Scientist: The target is a Double Cache domain-containing protein from a Desulfobacteraceae bacterium, possibly just one domain of it: MFVYNCNKEVMAAHINSKLVGMKLSEFIDKTGRYLSYDLCVEALKPKGGWAEYWWSKAGGTTPERKISYILKVQGQPYEVSAGIYNPSMTLKQLNDMLK

The starting binder is an antibody Fv, numbered sequentially along each chain: VH: DVQLQESGPSLVKPSQTLSLTCSVTGDSITRRHWSWIRKFPGNRLEYMGYVTFNGNLYYNPSLKSRISITRDTSKNQYYLDLNSVTTEDTATYYCANVVLEYWGQGTLVTVSA VL: DIVLTQSPATLSVTPGNSVSLSCRASQSISYLLHWYQQKSHESPRLLIKAYLPSISGIPSRFSGSGSGTDFTLSINSVETEDFGMYFCQQAFNANRTFGGGTKLEIK

A model of the two together, with the target as the first chain:
């Protein structure tokens, strides 16, 4: 689980404390995408949304496919996200479940 | 705040290696991702590559066999090496952070016999 | 490679008038497009960053819109300091391709 402030473009909370306070534009996956931009776009949706990106597990060095759900906290300048490593569920399947 | 300055030769002969230094002040290079960009005569921009805060690299495929980006964290500097240059590598070279918010002044490098 | 096509190549405008600059991507890049201004003998300056509503220090007369493949930079009431080159750049993949640029010049 992690917390963004998309308006200030910062990682507000993360279990890896080295990431707290980093600009969201500094999070780049193995495909070169700014993964946090995708998440902040999904957080604009009323029911939030799912995004995919390539990231390393704790203690690992090999990027794997991660899918994360993000939702805006009502009345606060924060977005909360949680993800799992999953090779097969499509974003279409996941986001259709939110409709 | 964060400032970047390119340094290196302004003239390089064909077939040689173009080597540039970016000196960064106002932040540690281990806290950001850093890139090299060049602007050709005629106003065409090319994103050359980057090094991440962890030392991971991306190189533009058009340059991948010729480009090397390295860094020295003790000097707070990162470097561009471009091998086997031709006159087509004549350009203004910029260092910048990866999202291009902070740019150096740029340095013109001419490749000429 | 993702190709960005900017149009027009040159846009002549009288100060005080409003203009729109176009950038079209060869494939969908979601909202992930940046806009830069470069004046003669200066480094490029970031004007618009992807999904963000504004960038500190950039005049409010600059605004970006669009998603997918079609993007627009709007400049309301152009000022004399706005003349120069404008570039779009995709932030969708590691290549971070630039468009060919639009020159904004005095009419």
């Amino acid at each position: 689980m992690f917390v963004y402030n998309c308006n200030k473009e910062v990682m507000a909370a993360h279990i890896n404390s080295k990431l707290v306070g980093m600009k969201l534009s500094e999070f780049i996956d193995k495909t070169g995408r700014y993964l946090s931009y995708d998440l902040c776009v999904e957080a604009l949706k009323p029911k939030g949304g799912w995004a995919e990106y390539w990231w390393s597990k704790a203690g690992g060095t090999t990027p794997e496919r991660k899918i994360s759900y993000i939702l805006k906290v009502q009345g606060q300048p924060y977005e909360v996200s949680a993800g799992i490593y999953n090779p097969s569920m499509t974003l279409k399947q996941l986001n259709d479940m939110l409709k | 705040d964060v400032q970047l300055q390119e340094s290196g030769p302004s003239l390089v002969k064909p077939s040689q290696t173009l080597s540039l230094t970016c000196s960064v002040t106002g932040d540690s290079i281990t806290r950001r991702h850093w890139s090299w960009i060049r602007k050709f005569p005629g106003n065409r921009l090319e994103y050359m590559g980057y090094v991440t805060f962890n030392g991971n690299l991306y190189y533009n495929p058009s340059l991948k066999s010729r480009i090397s980006i390295t860094r020295d964290t003790s000097k707070n500097q990162y470097y561009l090496d471009l091998n086997s240059v031709t006159t087509e590598d004549t350009a203004t070279y910029y260092c910048a952070n990866v999202v291009l918010e902070y740019w150096g002044q740029g340095t013109l490098v001419t490749v000429s016999a | 490679d993702i190709v960005l096509t900017q149009s027009p190549a040159t846009l002549s405008v009288t100060p005080g008038n409003s203009v729109s600059l176009s950038c079209r991507a060869s494939q969908s890049i979601s909202y992930l497009l940046h806009w830069y201004q470069q004046k003669s003998h200066e480094s490029p300056r970031l004007l618009i960053k992807a999904y963000l509503p504004s960038i500190s220090g950039i005049p409010s007369r600059f605004s970006g819109s669009g998603s997918g493949t079609d993007f627009t930079l709007s400049i309301n009431s152009v000022e004399t300091e706005d003349f120069g080159m404008y570039f779009c750049q995709q932030a969708f993949n590691a290549n971070r391709t630039f468009g060919g640029g639009t020159k904004l010049e005095i009419k």

Where does it sit?

Colleague: Across the target's helices and loops from around M22 to V41, and against E9 on a strand. All structures and outcomes here are computed, not measured.

Scientist: The first round is light K49Y, replacing a framework lysine that forms a salt bridge with target E9. What happens?

Colleague: It is predicted to be deleterious. No reliable pose emerges, but tyrosine cannot supply the positive charge that probably suits E9.

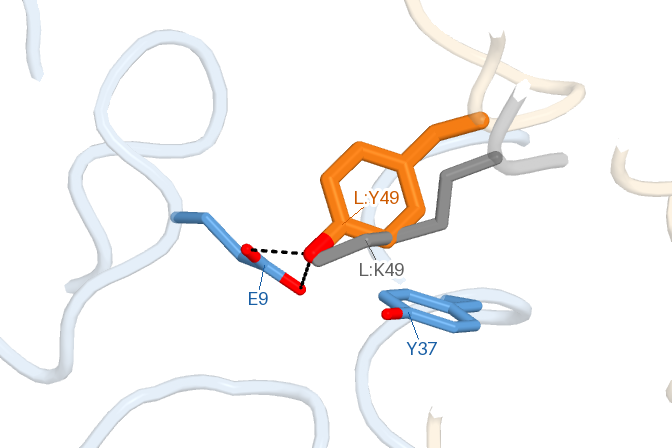
Light K49Y near target E9 and Y37, with the old side chain gray, the new one orange and target residues blue. Each close-up shows one of several predicted models, with close polar atoms joined by dashes; the text follows the consensus of the predictions, so the two can differ.

Scientist: Heavy E101, in CDR-H3, lies near the similarly charged target E9. What about heavy E101D?

Colleague: That ranks lower than the start, with its placement uncertain. Aspartate is shorter but still negative, so any repulsion may persist.

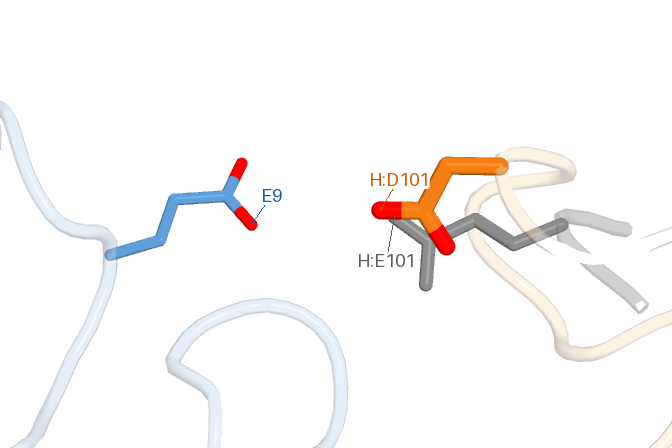
Heavy E101D beside target E9.

Scientist: And light R96M? This CDR-L3 arginine hydrogen-bonds to the target's G32 backbone and to Y34, which it also lies against.

Colleague: Predicted binding is weaker, and the pose is unresolved. Methionine keeps a long chain but cannot donate those hydrogen bonds, a plausible cost.

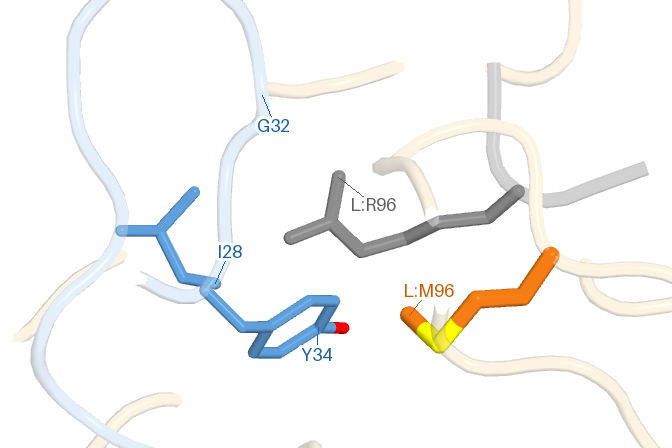
Light R96M with target I28, G32 and Y34.

Scientist: Heavy V99, in CDR-H3, rests against target S25 and Y34. How does heavy V99L fare?

Colleague: It is expected to be a weaker binder. There is no dependable structure to inspect, though leucine may be too long for the space.

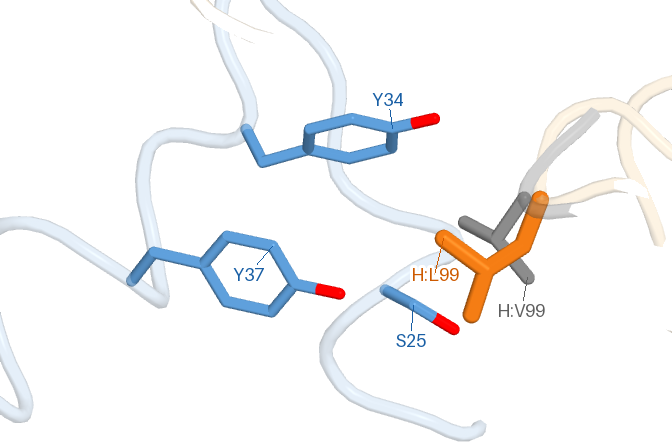
Heavy V99L among target S25, Y34 and Y37.

Scientist: What does heavy E101L do, removing the negative charge near target E9?

Colleague: It ranks lower, without a settled pose. Since aspartate and leucine both lose to glutamate, simple repulsion does not explain this position.

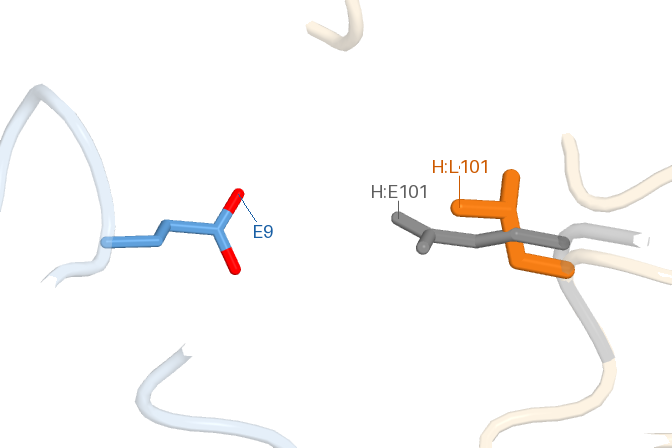
Heavy E101L beside target E9.

Scientist: Suppose heavy E101L/light R96S come together, changing both the neighbor of target E9 and the partner of G32 and Y34?

Colleague: The pair is predicted to be deleterious and yields no trustworthy pose. Serine probably lacks arginine's reach, but heavy E101L already loses alone, so the blame cannot be apportioned.

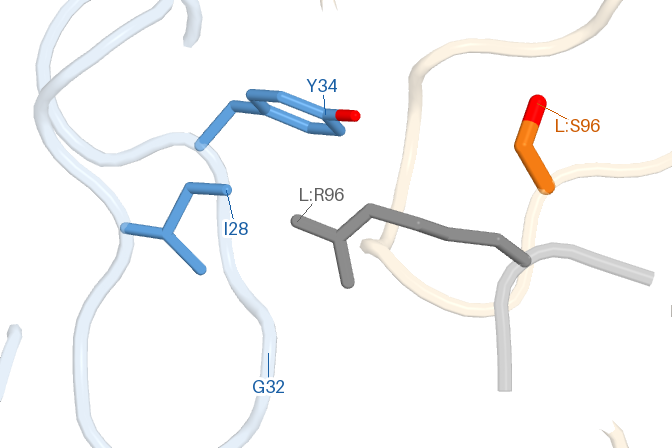
Light R96S with target I28, G32 and Y34.

Scientist: Next is heavy R32H, in CDR-H1. The arginine touches target E26 and forms a salt bridge with it.

Colleague: Predicted binding is much stronger, and this becomes the working design. Histidine stays against E26, with a hydrogen bond instead of the salt bridge. Elsewhere, light K49 presses against target E9, light Y51 hydrogen-bonds to the target's C6 backbone, and light F92's backbone bonds to target R33. The compact ring may let the whole Fv settle better.

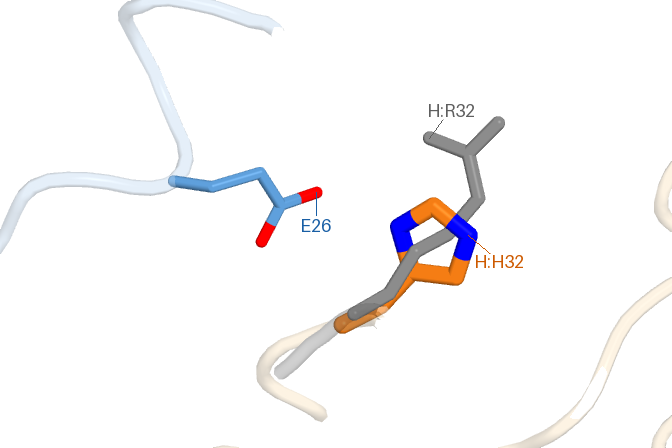
Heavy R32H beside target E26.

Scientist: In that design, heavy V99 touches target Y37 as well as S25 and Y34. What does heavy V99L do here?

Colleague: It ranks far lower. The pose is uncertain, so crowding remains only a guess.

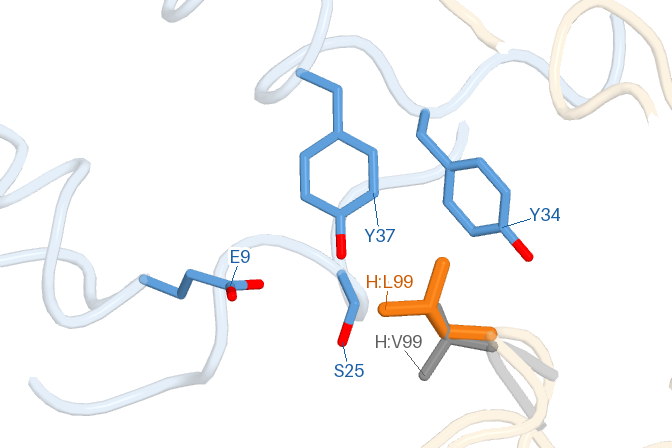
Heavy V99L with target E9, S25, Y34 and Y37.

Scientist: And light L52Q, where the CDR-L2 leucine leans on target N7 and E9?

Colleague: Expect a much weaker binder, with no clear placement. Although those neighbors are polar, leucine may cover their carbon atoms better than flexible, polar glutamine does.

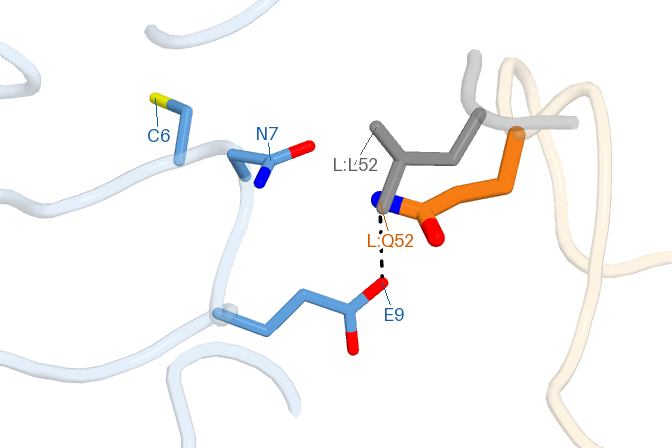
Light L52Q near target C6, N7 and E9.

Scientist: Light R96K keeps the positive charge where arginine hydrogen-bonds to target Y34 and the G32 backbone. How does it compare?

Colleague: It is predicted to be strongly deleterious. Lysine still bonds to G32 and touches Y34, but loses the hydrogen bond to Y34. Arginine's broad guanidinium group probably bridges the two better than a single amine.

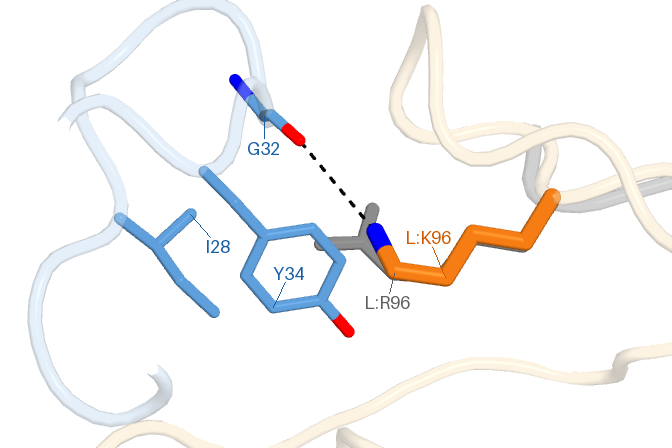
Light R96K with target I28, G32 and Y34.

Scientist: What about light F92Y? That CDR-L3 phenylalanine lies against target R33 and bonds to it through its own backbone.

Colleague: It ranks higher, so the working design now carries heavy R32H/light F92Y. Tyrosine makes the same contacts, which leaves the gain unexplained. Its more polar ring might suit the charged neighbor.

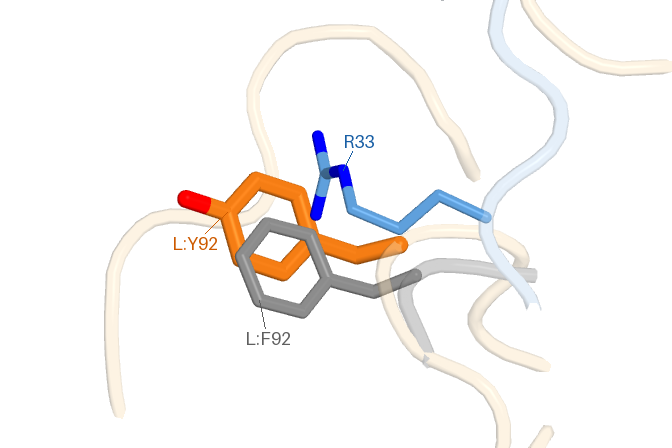
Light F92Y beside target R33.

Scientist: On this background, what comes of heavy V99L, with valine still meeting target S25, Y34 and Y37?

Colleague: Predicted binding is far weaker, again without a reliable pose. The consistent result across backgrounds suggests that valine's short, branched shape matters.

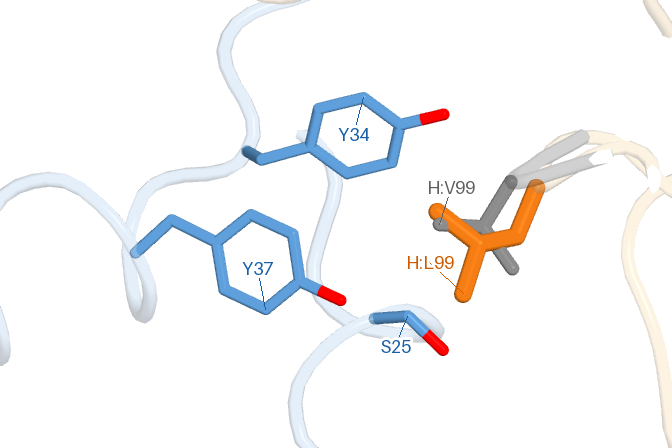
Heavy V99L among target S25, Y34 and Y37.

Scientist: Light Y51, in CDR-L2, contacts target C6, Y37, C40 and V41 and hydrogen-bonds to the C6 backbone. What follows from light Y51F?

Colleague: It ranks much lower. The ring keeps all four neighbors, but the hydrogen bond goes with the hydroxyl, which likely helps anchor it. Light A50 also leaves target Y37, while heavy Y50 meets target I28.

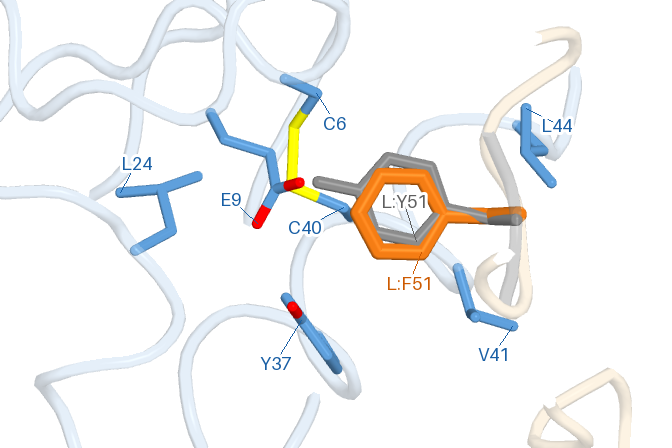
Light Y51F with target C6, E9, Y37, C40 and V41 among the residues drawn.

Scientist: And light R96K with light Y92 present? Arginine still engages target G32 and Y34.

Colleague: That is expected to be a much weaker binder. Lysine again keeps the G32 bond and Y34 contact but drops the Y34 hydrogen bond. Light Y51 loses its bond to target C6 and light A50 its contact with Y37, though heavy Y50 reaches target I28. The disturbance seems to spread beyond the replacement.

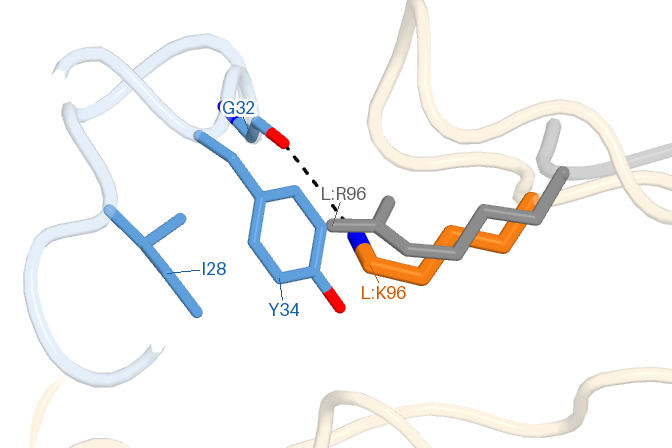
Light R96K with target I28, G32 and Y34.

Scientist: Consider heavy H33S/light L32Y. Heavy H33, in CDR-H1, touches target E26 and I28 and hydrogen-bonds to the E26 backbone. Light L32, in CDR-L1, touches target V41.

Colleague: The pair is predicted to be beneficial and joins the working design. The pose shifts. Heavy S33 gives up the packing but bonds to the E26 backbone, and its own backbone also bonds to E26. Light Y32 lies against target R33 and D38, hydrogen-bonding to D38. Heavy R31 gains bonds to the target's K18 and V20 backbones, and heavy Y50 meets I28. Light A50 leaves target Y37, and light Y51 leaves C6. The new polar contacts may outweigh those losses, but neither replacement can be credited alone.

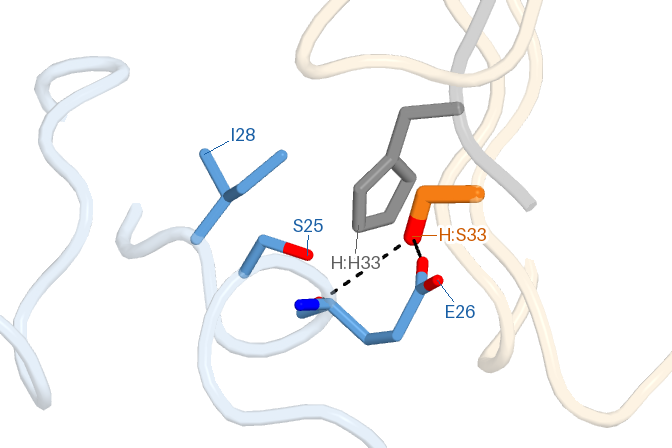
Heavy H33S with target S25, E26 and I28.

Scientist: Which design is best overall?

Colleague: The one with heavy R32H/H33S and light L32Y/F92Y. It ranks far higher than the start, and its modelled interface is confident: VH: DVQLQESGPSLVKPSQTLSLTCSVTGDSITRHSWSWIRKFPGNRLEYMGYVTFNGNLYYNPSLKSRISITRDTSKNQYYLDLNSVTTEDTATYYCANVVLEYWGQGTLVTVSA VL: DIVLTQSPATLSVTPGNSVSLSCRASQSISYYLHWYQQKSHESPRLLIKAYLPSISGIPSRFSGSGSGTDFTLSINSVETEDFGMYFCQQAYNANRTFGGGTKLEIK

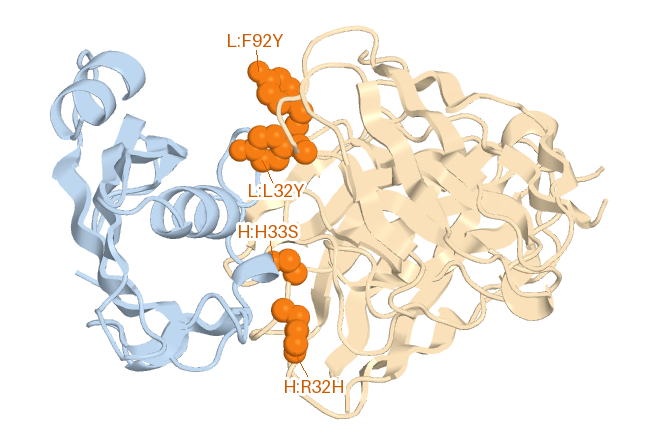
The final complex, with the target pale blue, the binder pale orange and side chains differing from the start as orange spheres.

Scientist: So what does this target want from a binder?

Colleague: At target E26, the predictions favor a compact hydrogen-bonding partner, with histidine at heavy 32 giving the largest gain. Around target G32, R33 and Y34, they favor arginine at light 96, tyrosine at light 92 and small, branched valine at heavy 99. Near target E9, they favor lysine at light 49, leucine at light 52 and, for unclear reasons, glutamate at heavy 101.

Along the target's Y37 to V41 helix, they favor rings with hydroxyls. Light Y51 ends up bonded to the Y37 backbone, and light Y32 reaches D38, though it is supported only together with heavy S33.

Avoid lengthening heavy V99 to leucine, removing light Y51's hydroxyl, putting glutamine at light 52, or giving up light K49's charge. Lysine is no substitute for light R96 in these predictions, even though the arginine's bond to Y34 is absent from the final pose.